Scientist: How does a nanobody grip a site made mostly of loops, where hydrophobic side chains alternate with charges and exposed backbone? The target is an ethanolamine utilization EutQ family protein from Pseudomonadota.

Target sequence: MSSKPFQYKKQAIKDSQPSMNVAGVPAWLGDTFISADADKRICAGFFRLEKGNALNYSYDYEEMKIVVEGTFIISDDTGQKVTATVGDVLYFPSGSNIKFETPDHAIGFFCGQRVPL

Starting nanobody: EVQLVESGGGLVKPGGSLRLSCAASGFTGNFFVMAWFRQAPGKEREFVSAISLRGVTYYADSVKGRFTISRDNAKNSLYLQMNSLRAEDTAVYYCAASPNLPSRVDPPNKFGYWGQGTLVTVSS

Here is the predicted structure of the unmutated complex.
């Protein structure tokens, strides 16, 4: 019977995100919201990358990402490479191996089906 | 070369306690998830517990309330405090680690790095 209220976090893009603790890679990642039902889990939040060593990441889950600030240079092990800017949407399927770079900095908002950070 | 080395196994009486340790070497940075699995003779390897880089913990139902997982990211080390041990806890305990976040923590195939195991025997 009962409805559930939606949740809201004003200006969440401005929140400090913890370091990913990948040595030599200037990357930060944090979950803004985590859905409660583990069988229908989505985790969403912000990923920040700054100029420096690339982040190499292997996806064992499904994730969508939209660029919300700056520019990502994104490539995979199939030979694809794109320069993604604000408004561009990316899909990282489970089993993909992705390289993230930026010429300056970039922020993406993600939604992924994985365990919470 | 990445290595995970377990220690702290041994023989203990039912109701007793043991603390397992796992030291990781050869990996730059920290693993997103570290976990303990165990394998009793004649059985498949089963999930015991996992802990994320930021301290989110997971436990198999059979060990909840008795086992406590923890990690020390500065030392790249993983621990399992095992209390109120029972005969069915007898197994080889394995440390496992993943440099990436998995969709789930309980299947063994979600972990790319494994230790050699440490034997825990619980008997009178």
């Amino acid at each position: 019977m009962s409805s559930k209220p939606f949740q809201y976090k004003k200006q969440a893009i401005k929140d400090s995100q913890p370091s990913m603790n990948v040595a030599g890679v200037p990357a930060w990642l944090g979950d803004t919201f985590i859905s409660a039902d583990a069988d229908k889990r989505i985790c969403a939040g912000f990923f920040r990358l700054e100029k420096g060593n690339a982040l190499n990441y292997s996806y064992d889950y499904e994730e969508m990402k939209i660029v919300v600030e700056g520019t990502f240079i994104i490539s995979d092990d199939t030979g694809q490479k794109v320069t993604a800017t604000v408004g561009d949407v990316l899909y990282f399927p489970s089993g993909s191996n992705i390289k993230f770079e930026t010429p300056d900095h970039a922020i993406g908002f993600f939604c992924g089906q994985r365990v919470p950070l | 070369e990445v290595q995970l080395v377990e220690s702290g196994g041994g023989l203990v009486k039912p109701g007793g306690s043991l603390r397992l340790s796992c030291a990781a070497s050869g990996f730059t940075g920290n693993f997103f998830v570290m976990a303990w699995f165990r394998q009793a003779p004649g059985k498949e390897r089963e999930f015991v517990s996992a802990i994320s880089l930021r301290g989110v913990t997971y436990y198999a139902d059979s060990v909840k309330g008795r086992f406590t997982i923890s990690r020390d990211n500065a030392k790249n080390s993983l621990y399992l405090q095992m209390n109120s041990l029972r005969a069915e806890d007898t197994a080889v305990y394995y440390c496992a680690a993943s440099p990436n976040l998995p969709s789930r923590v309980d299947p063994p195939n979600k972990f790319g790095y494994w230790g050699q195991g440490t034997l825990v025997t619980v008997s009178s």

Colleague: The structures are modelled and the binding effects estimated from them, with no experimental test of either. Numbering runs sequentially along each chain, without an antibody scheme. Initially, the binder's CDR1 lies by target M20, N21 and A23, CDR2 reaches target P18, L29 and L117, and CDR3 meets the stretches around target Y57 and V115.

Scientist: Tell me what V56→A, N100→P and P102→A together do to affinity.

Colleague: They lower predicted affinity sharply, so the start remains the current lead. In CDR3, binder N100 rests against target Y57 and S58, and binder P102 forms a backbone hydrogen bond with target V115. CDR2's V56 only grazes target L117. The variant has no reliable pose. Proline at 100 may distort the loop, but no change is isolated.

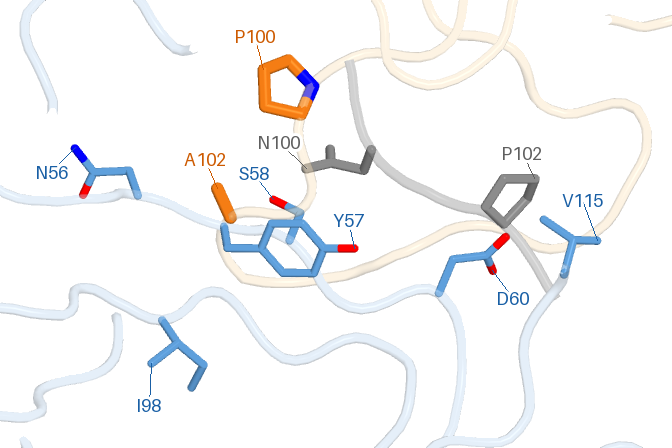
P102→A and N100→P are overlaid on the earlier pose near target Y57, S58 and V115, with old side chains gray, new ones orange and target residues blue. Throughout, dashed lines are the polar contacts of just the one model drawn; the text follows the consensus of the predictions, so the two can differ.

Scientist: How does N100→T fare against the current lead?

Colleague: About equally in the predictions, and it is not kept. Threonine, also small and polar, still meets target Y57, though packing against target S58 and the backbone bond from binder N30 to target N21 disappear.

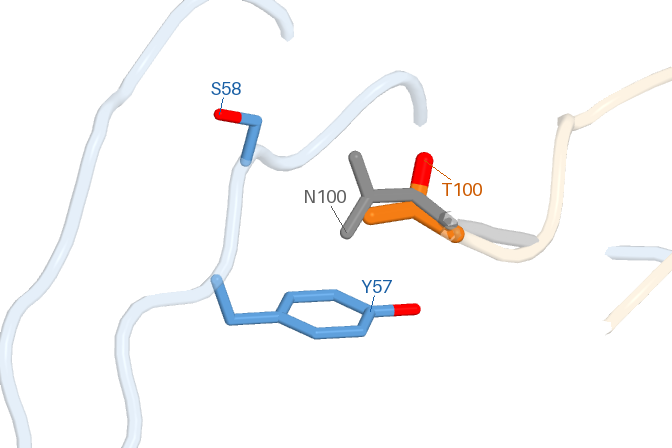
N100→T is shown with target Y57 and S58.

Scientist: Compare P102→L plus S103→M with the current lead. Which binds more tightly?

Colleague: The variant is predicted to, and it becomes the current lead. Binder L102 retains the backbone bond to target V115 and adds packing against target D60. Where serine only brushed the surface, binder M103 lies against target Q113 and bonds through its backbone to target D60. Larger nonpolar side chains may seat CDR3 more snugly, though the credit belongs to the pair.

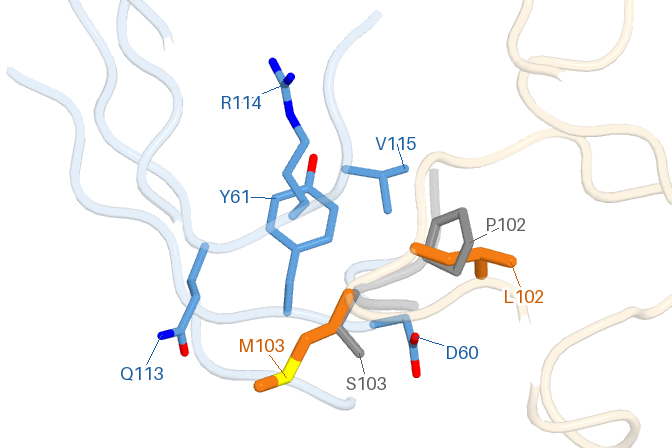
P102→L and S103→M are shown with target D60, Q113 and V115.

Scientist: Do F32→L and R54→A undermine what the current lead does well?

Colleague: Yes, predicted binding weakens. CDR1's F32 covers target M20 and L117, while CDR2's R54 lies along target P18 and L117 and hydrogen-bonds to the backbone of target S19 and L29. Both smaller replacements scarcely reach the target, which probably explains the loss.

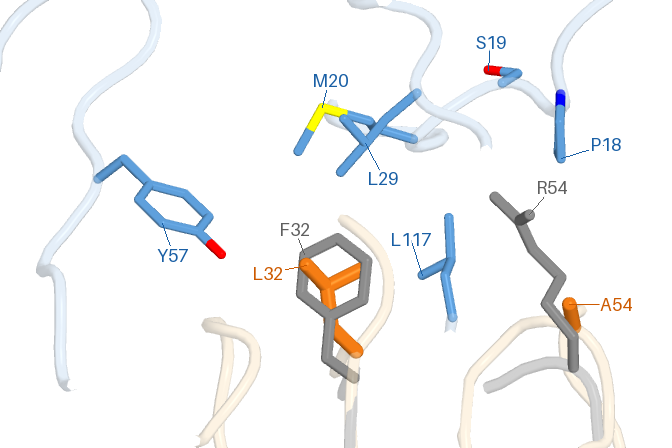
F32→L and R54→A are shown with target P18, M20, L29 and L117.

Scientist: What does L102→E do to affinity?

Colleague: It lowers modelled affinity greatly. Binder L102 sits against target D60, and with glutamate there no dependable pose emerges. Repulsion between the two carboxylates is a likely reason.

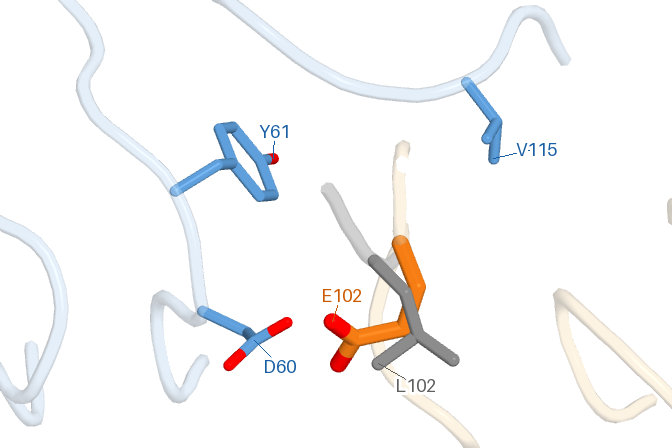
L102→E is overlaid on the earlier pose beside target D60, Y61 and V115.

Scientist: How does a design with F32→L, N100→P and L102→A fare?

Colleague: Far worse, by prediction. It alters the binder's packing against target M20 and L117, Y57 and S58, and D60 all at once. The variant cannot be placed with confidence, so contacts cannot show which change matters most.

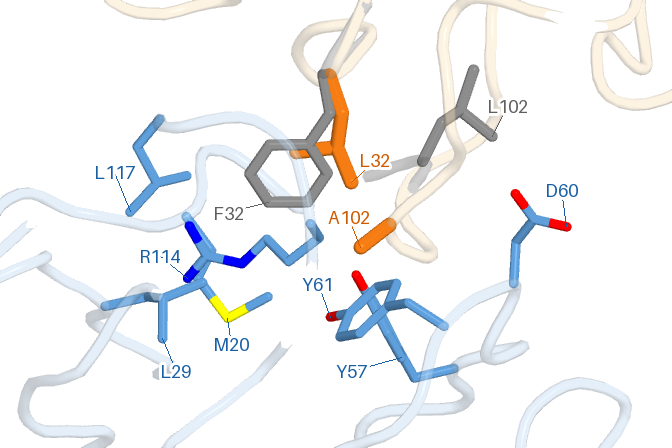
L102→A and F32→L are overlaid on the earlier pose near target M20, D60 and L117.

Scientist: Which binds more tightly, R54→A alone or the current lead?

Colleague: The current lead is expected to. Alanine cannot replace arginine's hydrogen bonds to the backbone of target S19 and L29, or its reach to target P18. Bonds from binder N30 and M103 also vanish, suggesting that the arginine helps steady the wider interface.

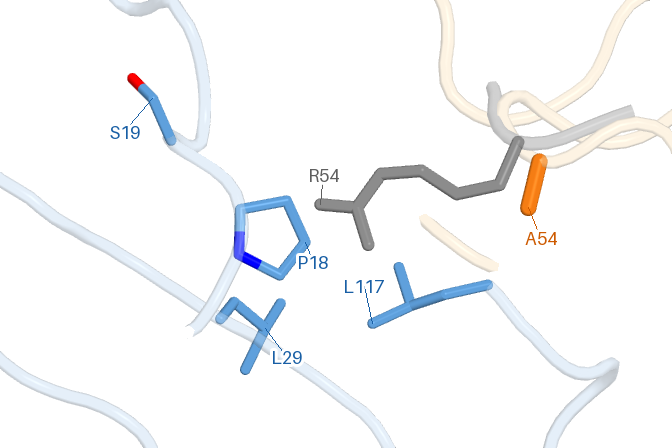
R54→A is shown with target P18, S19, L29 and L117.

Scientist: Does N100→T undermine this current lead?

Colleague: No, it keeps pace in the predictions, but is not adopted. Threonine rests on target Y57 and S58 just as asparagine does, so either seems to fit.

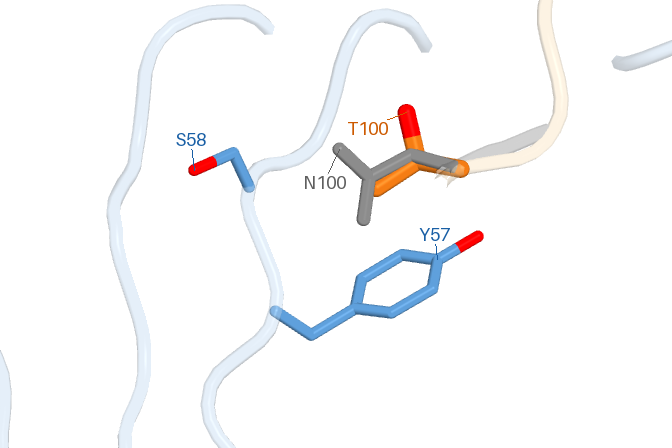
N100→T appears beside target Y57 and S58.

Scientist: Tell me what T28→D does to affinity.

Colleague: It leaves computed affinity about unchanged, and the current lead stays. Either CDR1 residue touches target A23, and the new charge gains no partner. Binder N100 adds a bond to the backbone of target S58, without evident benefit.

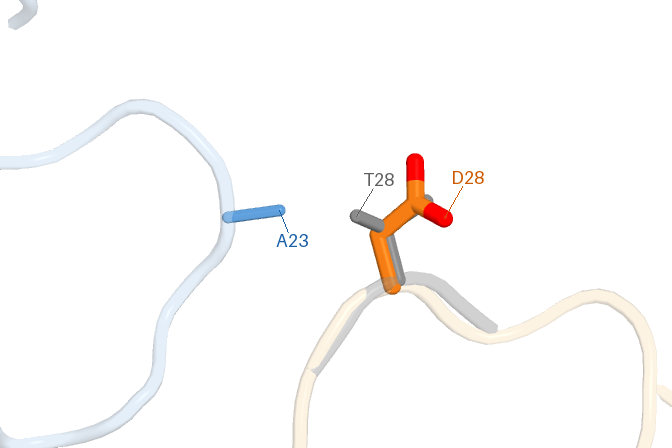
T28→D is shown with target A23.

Scientist: How do S52→L, L101→Y and M103→R fare together?

Colleague: Worse, as modelled. In CDR2, L52 meets target V115 and L117, where serine made little contact. Binder R103 bonds to the backbone of target D39 and V115, giving up the bond to target D60. Binder Y101 retains target Y57 and L117 but loses leucine's packing against target Y61 and R114, and binder F32 slips off target L117. The bulkier set may shift the fit, with losses outweighing gains.

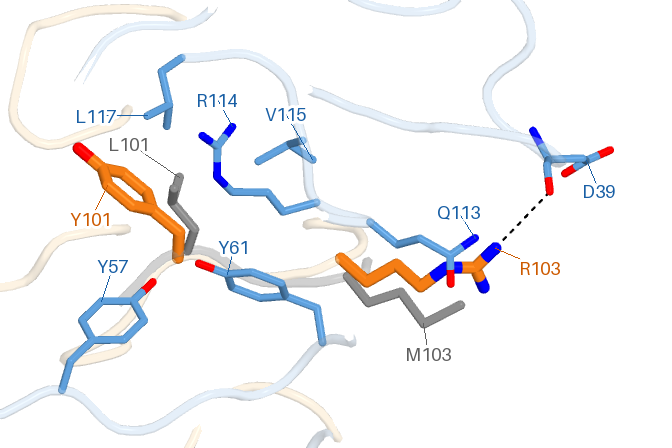
L101→Y and M103→R are shown with target D39, Y57, Y61, Q113 and L117.

Scientist: Compare F32→L, R54→A and Y58→E together with the current lead. Which binds more tightly?

Colleague: The current lead, by a wide predicted margin. Binder L32 and A54 again give up packing around target M20, P18 and L117, along with arginine's hydrogen bonds. In CDR2, Y58 leans on target V115, which glutamate only skims. That further loss may be costly in an already thinned interface.

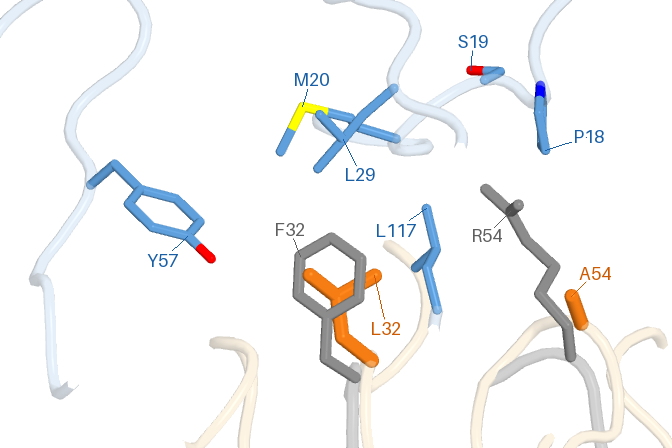
F32→L and R54→A appear beside target P18, M20, Y57 and L117.

Scientist: Do T28→D, V56→W and N100→T undermine the current lead?

Colleague: No, they are predicted to build on it, and all three carry forward. Where valine hardly made contact, binder W56 spreads against target I34 and P116 and hydrogen-bonds to the backbone of target L117. Its indole offers both a broad face and a donor. Binder D28 stays on target A23, and binder T100 adds a bond to the backbone of target S58. Those two changes look neutral singly, so tryptophan is the likeliest contributor, though it is not tested alone.

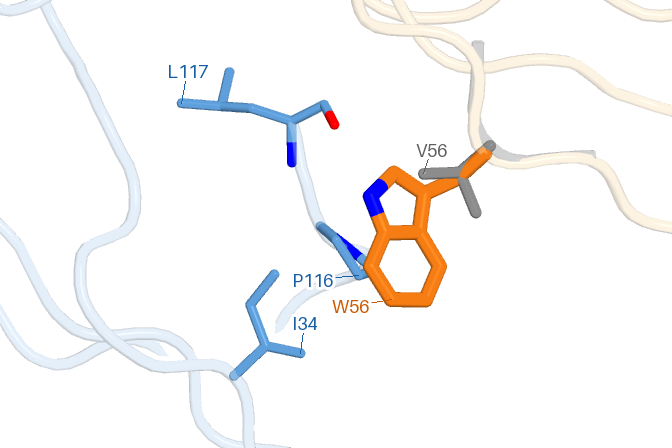
V56→W is shown with target I34, P116 and L117.

Scientist: What do R54→A, W56→V and M103→S do to affinity?

Colleague: They lower predicted affinity steeply. They shorten the binder side chains that reach target P18 and L29, I34 and P116, and Q113, and no trustworthy pose remains. Presumably CDR2 and CDR3 lose too much support together.

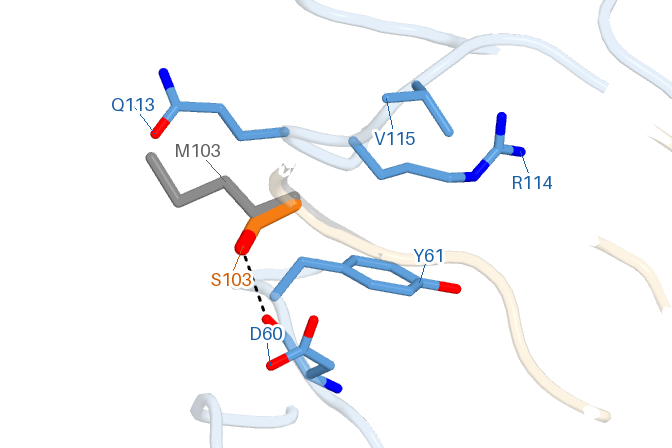
M103→S is shown with target D60, Y61 and Q113.

Scientist: How does the design with S52→I, Y58→R and L101→F fare?

Colleague: Far worse in the predictions. In the current lead, binder S52 bonds to the backbone of target L117, binder Y58 meets target V115, and binder L101 nestles among target Y61, R114 and L117. Isoleucine lacks serine's hydroxyl, arginine adds charge, and phenylalanine may crowd leucine's niche. With no credible pose, the cause remains uncertain.

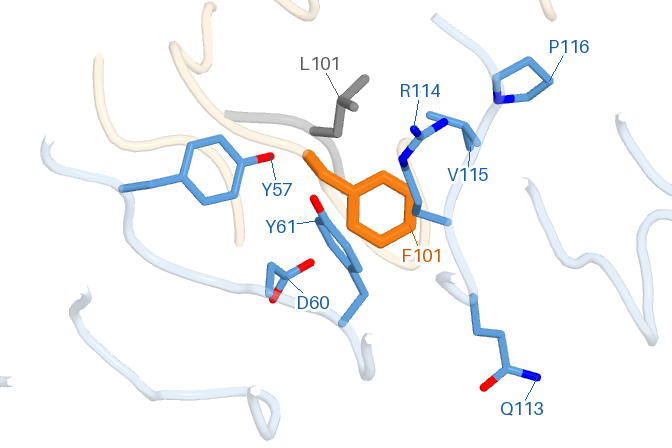
L101→F is overlaid on the earlier pose near target Y57, Y61 and R114.

Scientist: With binder W56 present, which binds more tightly, R54→A or the current lead?

Colleague: The current lead, as computed. Alanine again forfeits the bonds to target S19 and L29 and the packing against target P18, and only grazes target L117. Nothing is lost elsewhere this time, which suggests that arginine's own contacts matter.

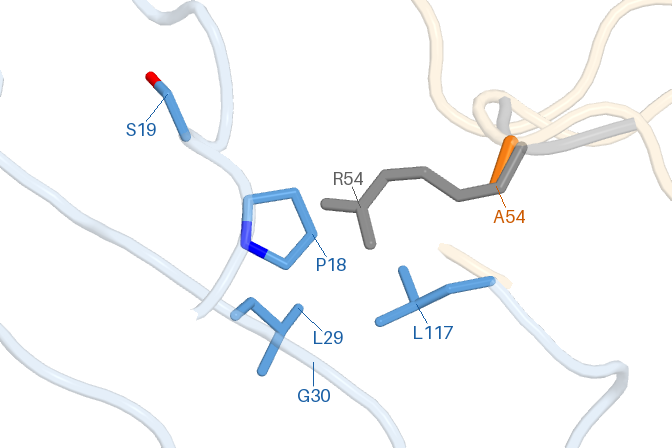
R54→A appears beside target P18, S19, L29, G30 and L117.

Scientist: Does Y58→E alone undermine the current lead?

Colleague: No, it improves predicted binding and is kept. Binder E58 gives up tyrosine's packing against target V115 and has no lasting contact of its own. Binder W56 trades target I34 for V115, while binder S52 gains a bond to the backbone of target P116 and packing against target L117. Removing the tyrosine may let its neighbours settle closer. The earlier design with this glutamate had no tryptophan to fill the space, and also lacked binder F32 and R54.

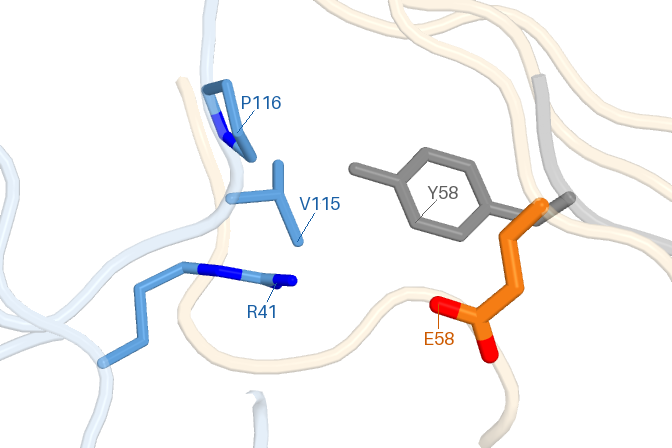
Y58→E is shown with target R41, V115 and P116.

Scientist: Tell me what L102→Y and M103→H do to affinity.

Colleague: They lower expected affinity greatly. Binder Y102 keeps leucine's contacts with target D60 and V115. Binder H103 meets target Q113 but lacks methionine's backbone bond to target D60, while binder T100 gains a bond to target Y57. These modest differences do not explain so large a drop.

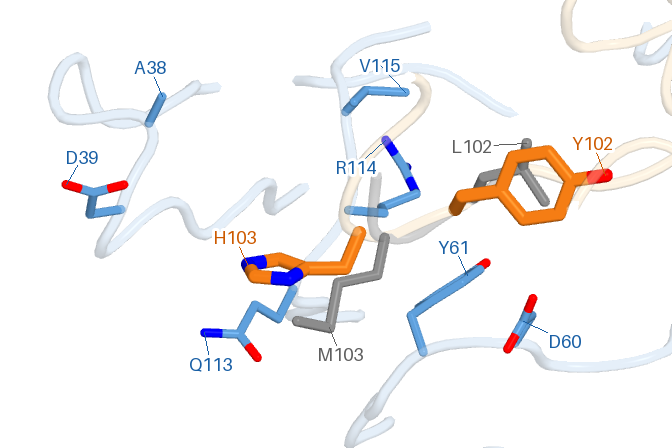
L102→Y and M103→H are shown with target D60, Q113 and V115.

Scientist: Which design is best overall?

Colleague: The one carrying T28→D, V56→W, Y58→E, N100→T, P102→L and S103→M. It is predicted to bind far better than the start, with a confidently modelled interface.

Final sequence: EVQLVESGGGLVKPGGSLRLSCAASGFDGNFFVMAWFRQAPGKEREFVSAISLRGWTEYADSVKGRFTISRDNAKNSLYLQMNSLRAEDTAVYYCAASPTLLMRVDPPNKFGYWGQGTLVTVSS

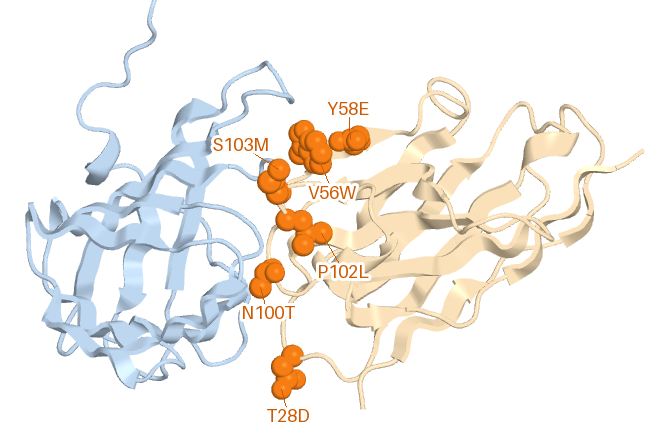
The final complex shows the target in pale blue and the binder in pale orange, with side chains that differ from the start as orange spheres.

Scientist: What does this target want from a binder?

Colleague: The predictions favor nonpolar packing around the target's last residues, V115 to L117, combined with hydrogen bonds to exposed backbone. In CDR2, that means a long donor at R54, the best supported single requirement, a broad ring at W56 and probably a small hydroxyl at S52. Binder E58 helps in that setting, apparently indirectly. In CDR1, F32 covers target M20, L29 and L117, while binder N30 bonds to target N21.

In CDR3, the predictions favor flexible nonpolar side chains at L101, L102 and M103, whose backbones bond to target Y57, V115 and D60 respectively. Binder K110 supplies a salt bridge to target D60. Binder position 28 accepts threonine or aspartate, and 100 accepts asparagine or threonine.

They argue against trimming binder R54 or placing an acid at 102, beside target D60. Proline at binder position 100, a smaller residue at 32 and aromatic rings at 101 to 103 also look unfavorable, though that evidence comes only from combined changes.